# Fitting a nanobody to a DUF3644 domain-containing protein

A lone phenylalanine is the only aromatic residue in the site we are studying, a mostly helical surface rich in charged side chains. The target is a DUF3644 domain-containing protein from Gammaproteobacteria, and the sequence shown may be just one domain of it. All structures and binding effects here come from computer prediction, not from laboratory measurement.

Target: MTREDKRILLLEFFREKEERNECFSVVQAAAATGYNTKSIIKYINEKLKGEFIFKSGNNSFTSKGLTKISNYEFIRLMSQSTSSKEITPQERMYQQLIKRSLDAFTLALEVYNRPSLCNRVEAFTILMVNSWELFLKAEILNN

Starting nanobody: QVQLQESGGGLVQAGGSLRLSCAASGNDPGRSSMGWYRQAPGKEREFVAAILSSGYTLYADSVKGRFTISRDNAKNTVYLQMNSLKPEDTAVYYCASLFTGYWGQGTQVTVSS

Folding the sequences together gives this model.
């Protein structure tokens, strides 16, 4: 299994416990996912405690809110450093520009694939140029 | 409580195909994340495949591209389609509810050379 597969399996473990209103232990989570117990403790303490995972007794935890986040959001959360790594203003702008570029590209494809729209080729061209400009602006920031 | 019953095991020649079934019954059957494990004689039980309640599927590297897990929610049944079988696939195959600790009794799969 890939690293992402294991993270998705861990999320599903938490989701199922949350849906059933069940507590769980670190040992149970490790056994269910193939992570060792040290890794589970690290993930809980560094990334999930206080927001999603709560201690409910001796070696007992509950989950809240993880049924409402996507697999992608969880993988991204688990990849974040909790130490001194924060998203800088430059990194935030880079991410915003990339997102806006991808949104424009997606909209261009949607417009092009709607045969009832007048001027769809012109609209597609404008959106593609905008998408490309945002991508290039993001690449300038990344240098 | 969930009861799991495997079926579809048997003898098959190398390169052949076999489909295993796991019928789930009891409280909330088929809503859980389900998986297949196997155990050859004298070896530890190993993960084969899983289908999560979200529909996401997972495979062991040794079976990727050859085995396919699927679910029929109407029948509360999970399937393991096994293609291009090898003698190394010979084992007792167990169905499991991944996070609740329920196991089936196992079905023997034997792949002859």
């Amino acid at each position: 299994m890939t690293r992402e597969d294991k993270r998705i399996l861990l999320l599903e473990f938490f989701r199922e416990k949350e849906e059933r209103n069940e507590c769980f232990s670190v040992v149970q989570a490790a056994a269910a996912t193939g992570y060792n117990t040290k890794s589970i403790i690290k993930y809980i303490n560094e990334k999930l405690k206080g927001e999603f995972i709560f201690k409910s007794g001796n070696n007992s935890f509950t989950s809240k809110g993880l049924t409402k986040i996507s697999n992608y959001e969880f993988i991204r959360l688990m990849s974040q450093s909790t130490s001194s790594k924060e998203i800088t203003p430059q990194e935030r702008m880079y991410q915003q520009l990339i997102k806006r570029s991808l949104d424009a590209f997606t909209l261009a494809l949607e417009v092009y694939n709607r045969p009832s729209l007048c001027n769809r080729v012109e609209a597609f061209t404008i959106l593609m140029v905008n998408s490309w400009e945002l991508f290039l602006k993001a690449e300038i920031l990344n240098n | 409580q969930v009861q799991l019953q495997e079926s579809g095991g048997g003898l098959v020649q190398a390169g052949g195909s076999l489909r295993l079934s796991c019928a789930a019954s009891g409280n909330d059957p088929g809503r859980s994340s389900m998986g297949w494990y196997r155990q050859a004689p004298g070896k530890e039980r190993e993960f084969v495949a899983a289908i999560l309640s979200s529909g996401y599927t997972l495979y062991a590297d040794s079976v990727k591209g050859r085995f396919t897990i699927s679910r029929d929610n109407a029948k509360n049944t999970v399937y393991l389609q096994m293609n291009s079988l090898k003698p190394e696939d010979t084992a007792v195959y167990y169905c499991a509810s991944l996070f609740t600790g329920y196991w089936g009794q196992g079905t023997q799969v034997t792949v002859s050379s």

Numbering runs sequentially along each chain, without an antibody scheme. That phenylalanine is target F13, and binder F99 in CDR3 rests against it and against target L9, E12, E16 and A32. In the binder's CDR1, S32 hydrogen-bonds to target R20 and S33 to target E16. In its CDR2, L52 touches target E12, S53 hydrogen-bonds to that same glutamate, Y56 hydrogen-bonds to target D5 while leaning on I8, and L58 covers target D5 and L9. Framework F47 meets target M1.

Each mutant is compared with the parent sequence, meaning the best design so far.

## L98→F

L98→F in CDR3 is worth a look, because it impairs predicted binding. The leucine only grazes target L9, yet with phenylalanine the nanobody cannot be placed reliably. So faint a contact does not explain the loss.

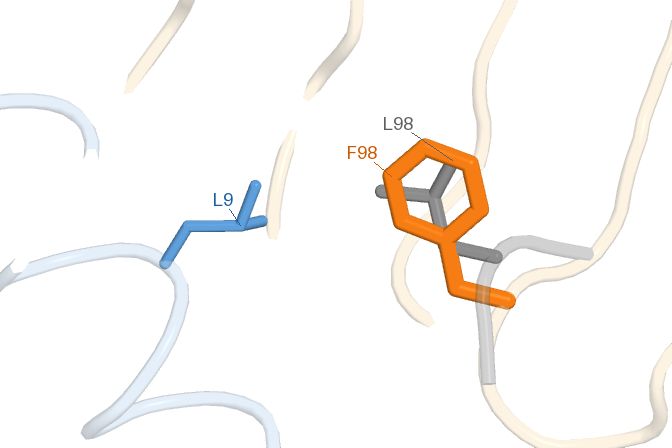
L98→F overlaid on the parent's pose near target L9, with the old side chain gray, the new one orange and the target's residues blue. The close-ups each come from a single predicted structure, whose polar contacts are dashed; the description keeps to bonds found in a majority of the models.

## F99→T

In terms of predicted binding, F99→T makes the nanobody inferior to the parent sequence. The mutant has no dependable pose, but short, polar threonine probably cannot cover the patch around target L9, F13 and A32 as the ring does.

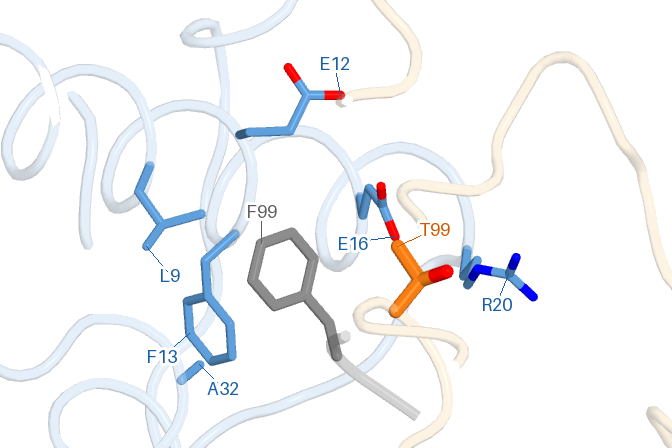
F99→T overlaid on the parent's pose, with target L9, E12, F13, E16 and A32.

## L52→K

The computed binding call for L52→K in CDR2 is a loss. Leucine lies against target E12, so a positive charge might seem attractive, but no convincing complex emerges. The position may need nonpolar contact with the glutamate's carbon chain more than a partner for its charge.

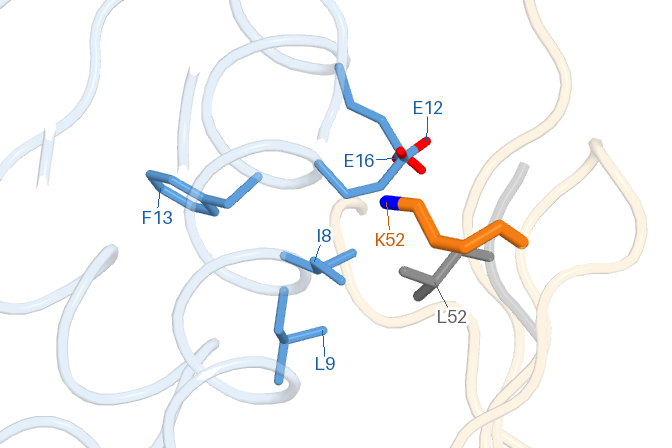
L52→K overlaid on the parent's pose, with target I8, L9, E12, F13 and E16.

## L98→A

As a result of L98→A, predicted affinity is lost. The light touch on target L9 gives way to an uncertain pose. Since both a larger and a smaller residue do worse, leucine may help shape CDR3, although the contacts cannot show this.

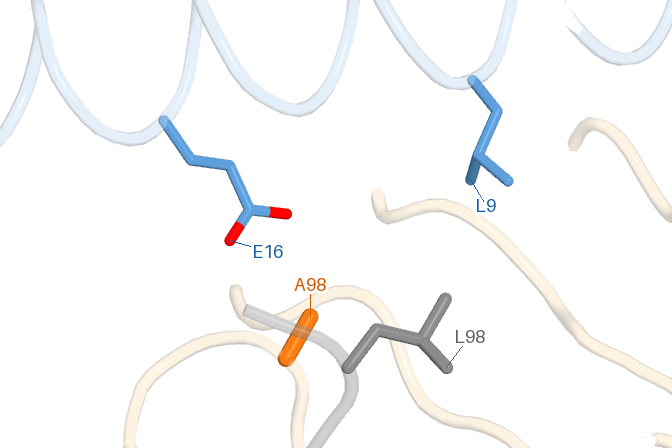
L98→A overlaid on the parent's pose, with target L9 and E16.

## F99→Y

F99→Y deserves attention, because it weakens modelled binding. Tyrosine adds only a hydroxyl to the ring that meets target F13 and A32, yet the binder's placement becomes doubtful. Perhaps the hydroxyl lacks room, or must shed water without finding a good hydrogen-bond partner.

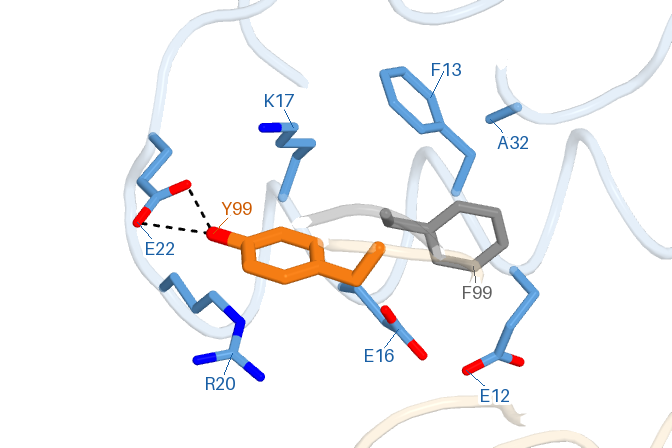
F99→Y with target E12, F13, E16, R20 and A32.

## L58→I

For binding the target, L58→I in CDR2 is expected to make the nanobody superior to the parent sequence. Isoleucine keeps the contacts with target D5 and L9 and adds target M1, while binder L52 now also reaches target I8 and L9. Moving the side chain's branch closer to the backbone apparently lets the loop settle more snugly. I58 is carried forward.

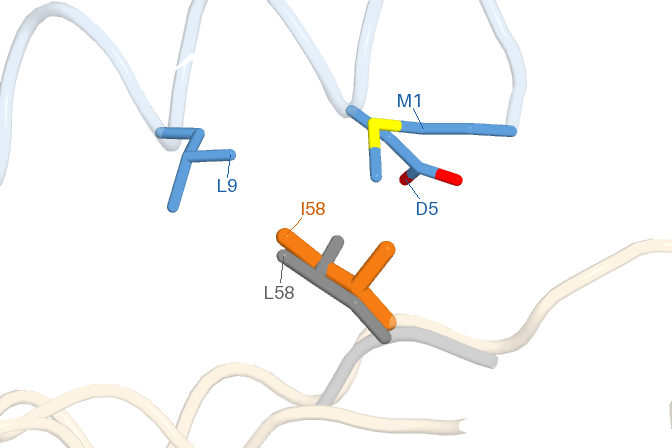
L58→I with target M1, D5 and L9.

## L52→Y

The predicted binding call for L52→Y is a large loss. In the parent sequence, leucine now nestles among target I8, L9 and E12, whereas the tyrosine mutant finds no trustworthy pose. A long, rigid ring is plausibly too bulky for this space.

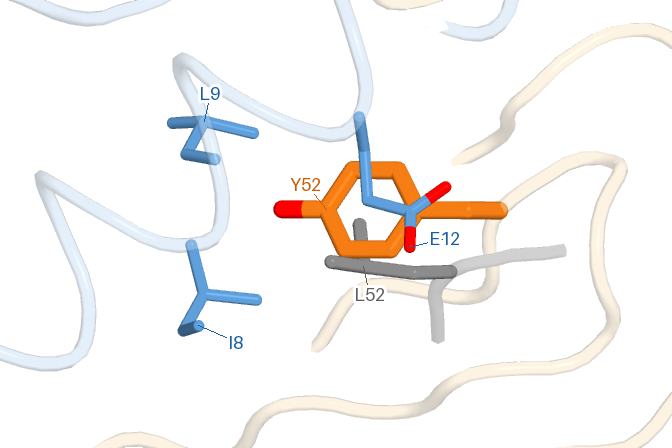
L52→Y with target I8, L9 and E12.

## S54→R

As a result of S54→R in CDR2, computed affinity is gained. Serine hardly reaches target E12 and R15. Arginine lies along target R15 and T67, forms a salt bridge with target E19 and hydrogen-bonds to the backbone of T67. These additions seem to outweigh the nearby positive charge of target R15. R54 joins I58 in the parent sequence.

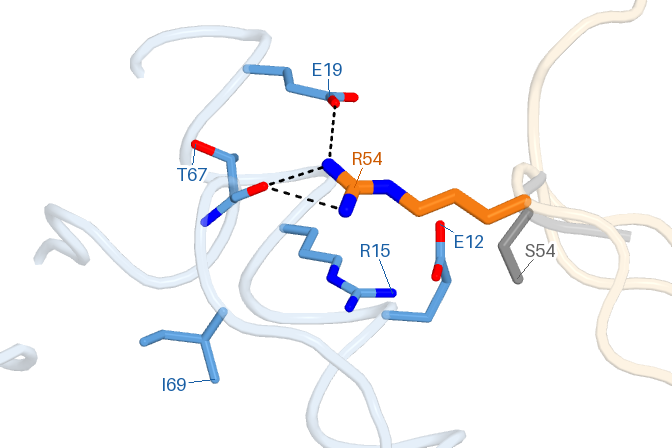
S54→R with target E12, R15, E19, T67 and I69.

## Y56→H

Y56→H in CDR2 is worth examining, because it impairs predicted binding. Histidine still touches target I8 but gives up both the hydrogen bond and the packing with target D5. The smaller ring likely cannot span the distance that tyrosine and its hydroxyl cover.

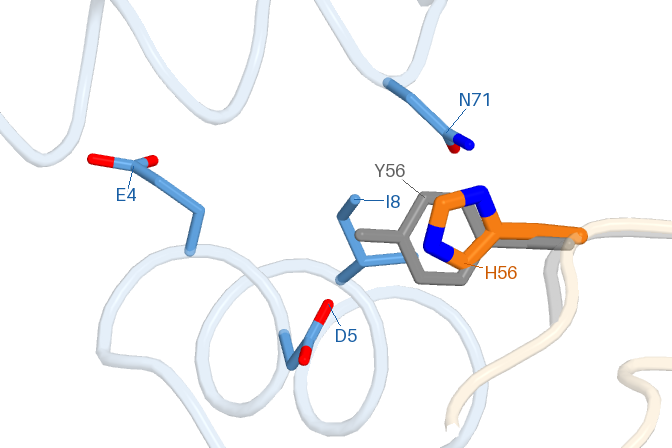
Y56→H with target E4, D5, I8 and N71.

## F99→E

In terms of modelled binding, F99→E makes the nanobody far inferior to the parent sequence. No reliable pose remains to inspect. Chemistry suggests a double penalty: the ring against target F13 disappears, and a negative charge arrives beside target E12 and E16.

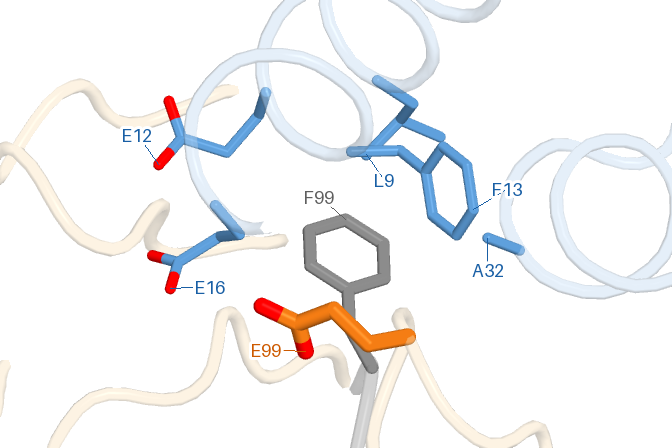
F99→E with target L9, E12, F13, E16 and A32.

## F99→P

The computed call for F99→P is a large loss of binding, and the complex is again poorly defined. Proline offers little surface to replace the phenyl ring on target L9, F13 and A32, and its constrained backbone may also distort CDR3.

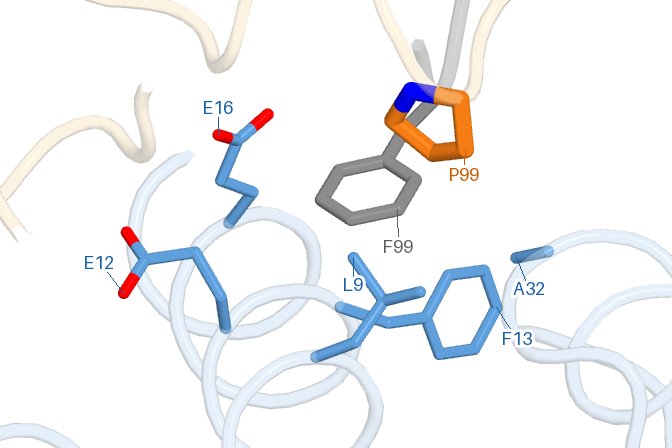
F99→P overlaid on the parent's pose, with target L9, E12, F13, E16 and A32.

## I58→L

With the reversion I58→L, predicted affinity falls. Leucine touches target M1 and D5 but no longer L9, and binder Y56 stops packing against target D5. The preference for isoleucine therefore holds with either serine or arginine at binder position 54. As leucine and isoleucine are isomers, shape is the likely cause.

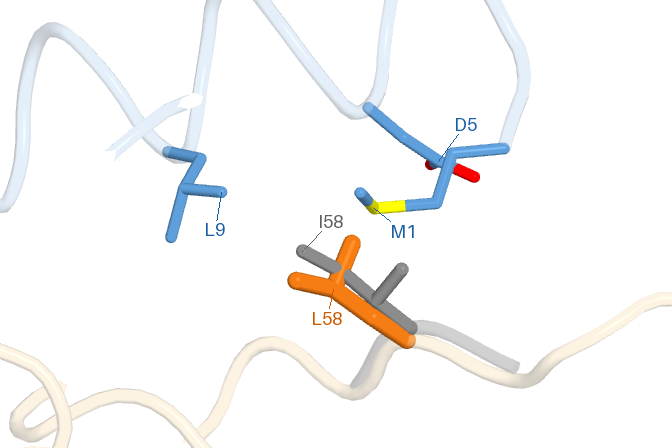
I58→L with target M1, D5 and L9.

## I58→T

I58→T is worth a look, because it severely impairs computed binding. Threonine stays against target D5 and even hydrogen-bonds to it, but loses target M1 and L9. It branches just as isoleucine does, so branching alone is insufficient. The new polar bond appears to be a poor trade for nonpolar packing.

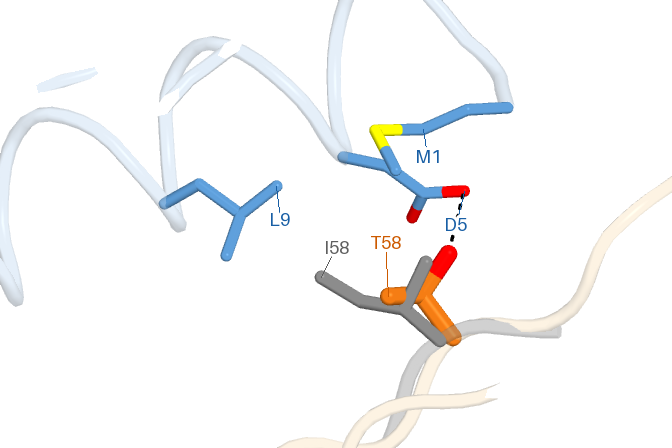
I58→T with target M1, D5 and L9.

## L52→G

For binding the target, L52→G is predicted to leave the nanobody inferior to the parent sequence. Glycine abandons target I8 and L9 and only brushes E12, while binder R54 loses its salt bridge to target E19. Binder S33 and the backbone of binder S53 gain hydrogen bonds to target E12, which may cushion the loss.

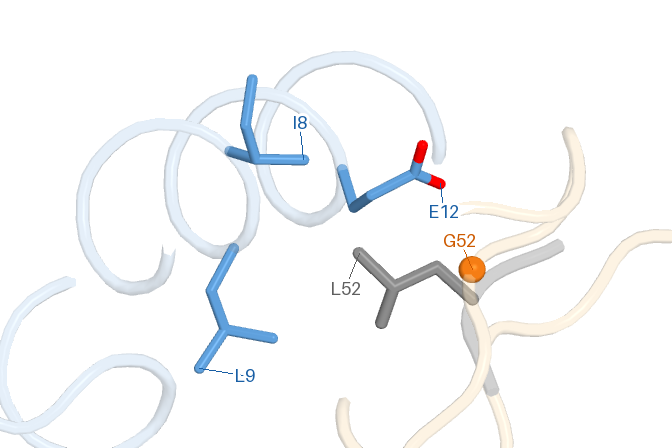
L52→G with target I8, L9 and E12.

## L52→I

The modelled binding call for L52→I is a large loss. Isoleucine retains contact with target E12 but misses I8 and L9, presumably because its bulk sits too near the backbone. The swap that helps at binder position 58 costs more here than removing the side chain altogether, so a conservative mutation must be judged in its setting.

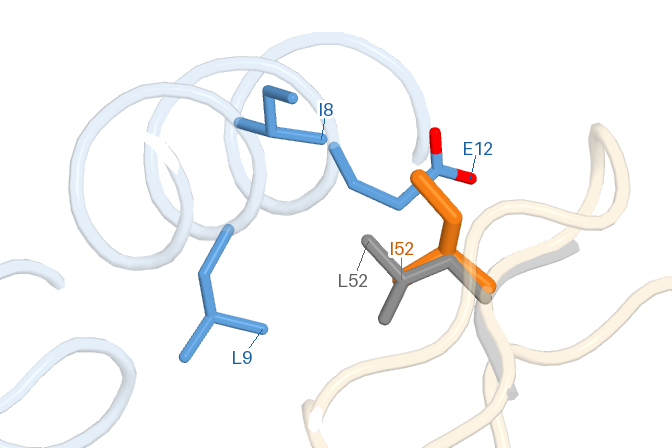
L52→I with target I8, L9 and E12.

## R54→T

As a result of R54→T, expected affinity is lost. Like the original serine, threonine only skims target E12 and R15, and the links to target E19 and T67 vanish. Binder S33 gains a hydrogen bond to target E12, evidently too little to make up for arginine's reach and charge.

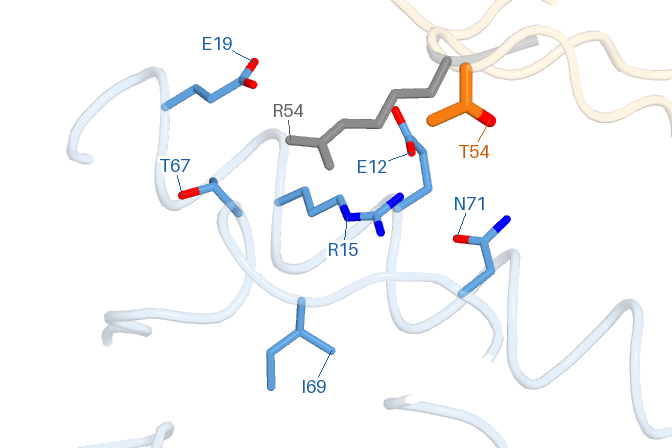
R54→T with target E12, R15, E19 and T67.

## F99→Y alongside R54 and I58

F99→Y merits a second look on the updated parent sequence, where it sharply reduces predicted binding. Phenylalanine's fit around target F13 again gives way to an unsettled pose. The changes in CDR2 do not appear to make the extra hydroxyl tolerable.

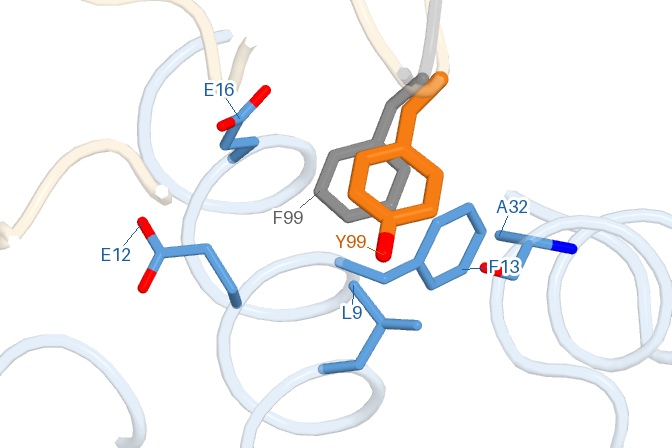
F99→Y overlaid on the parent's pose, with target L9, E12, F13, E16 and A32.

## T100→Y

In terms of computed binding, T100→Y in CDR3 makes the nanobody superior to the parent sequence. Threonine scarcely meets target R20, whereas tyrosine lies against target R20 and E22 and hydrogen-bonds to E22. Tyrosine probably suits this charged patch because its ring can rest on long side chains while its hydroxyl finds a partner. Y100 is kept.

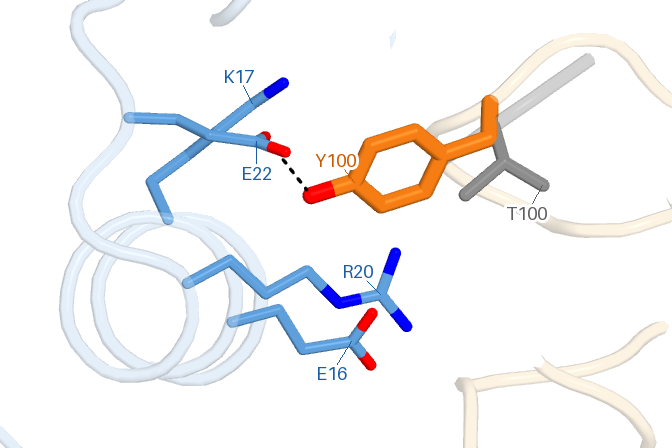
T100→Y with target E16, K17, R20 and E22.

## The design with S54→R, L58→I and T100→Y

The best design overall carries these three mutations: QVQLQESGGGLVQAGGSLRLSCAASGNDPGRSSMGWYRQAPGKEREFVAAILSRGYTIYADSVKGRFTISRDNAKNTVYLQMNSLKPEDTAVYYCASLFYGYWGQGTQVTVSS

Its predicted binding is far better than that of the starting nanobody, though confidence in the modelled interface is only moderate. In this complex, binder D28 forms a salt bridge with target R20, and binder I58 touches target M1 and D5 without the L9 contact seen earlier, so fine details deserve caution.

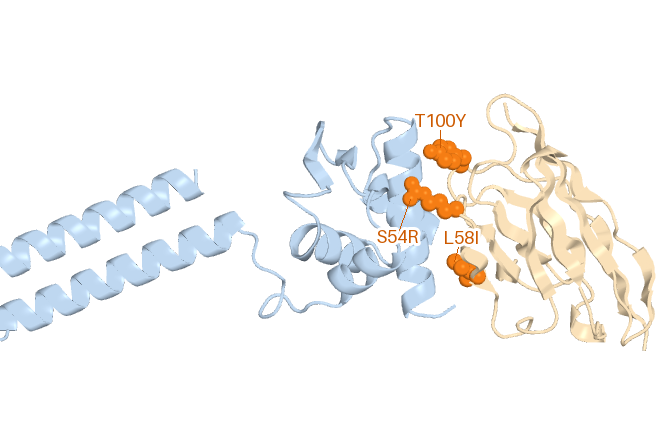
The whole final complex, with the target pale blue, the binder pale orange and the mutated side chains R54, I58 and Y100 as orange spheres.

## What this target wants from a binder

The predictions favor closely fitted nonpolar side chains at the center of the interface. Binder position 99 does best with phenylalanine against target L9, F13 and A32. Position 52 prefers leucine against target I8, L9 and E12, and position 58 prefers isoleucine near target M1 and D5. Binder L98 is worth retaining despite its minimal contact.

Around that center, they favor side chains long enough to combine packing with a polar bond: binder Y56 toward target D5, R54 toward target E19 and T67, and Y100 toward target R20 and E22. Binder S33 and S53 supply hydrogen bonds to target E16 and E12, though neither serine is tested by mutation.

The predictions argue against threonine, glutamate, proline or even tyrosine at binder position 99, and against lysine, tyrosine, glycine or isoleucine at 52. They also disfavor short polar residues at 54, histidine at 56 and threonine at 58. Although this target is highly charged, added charges and hydroxyls help modelled binding only at the margins of the site, where they leave the central packing intact.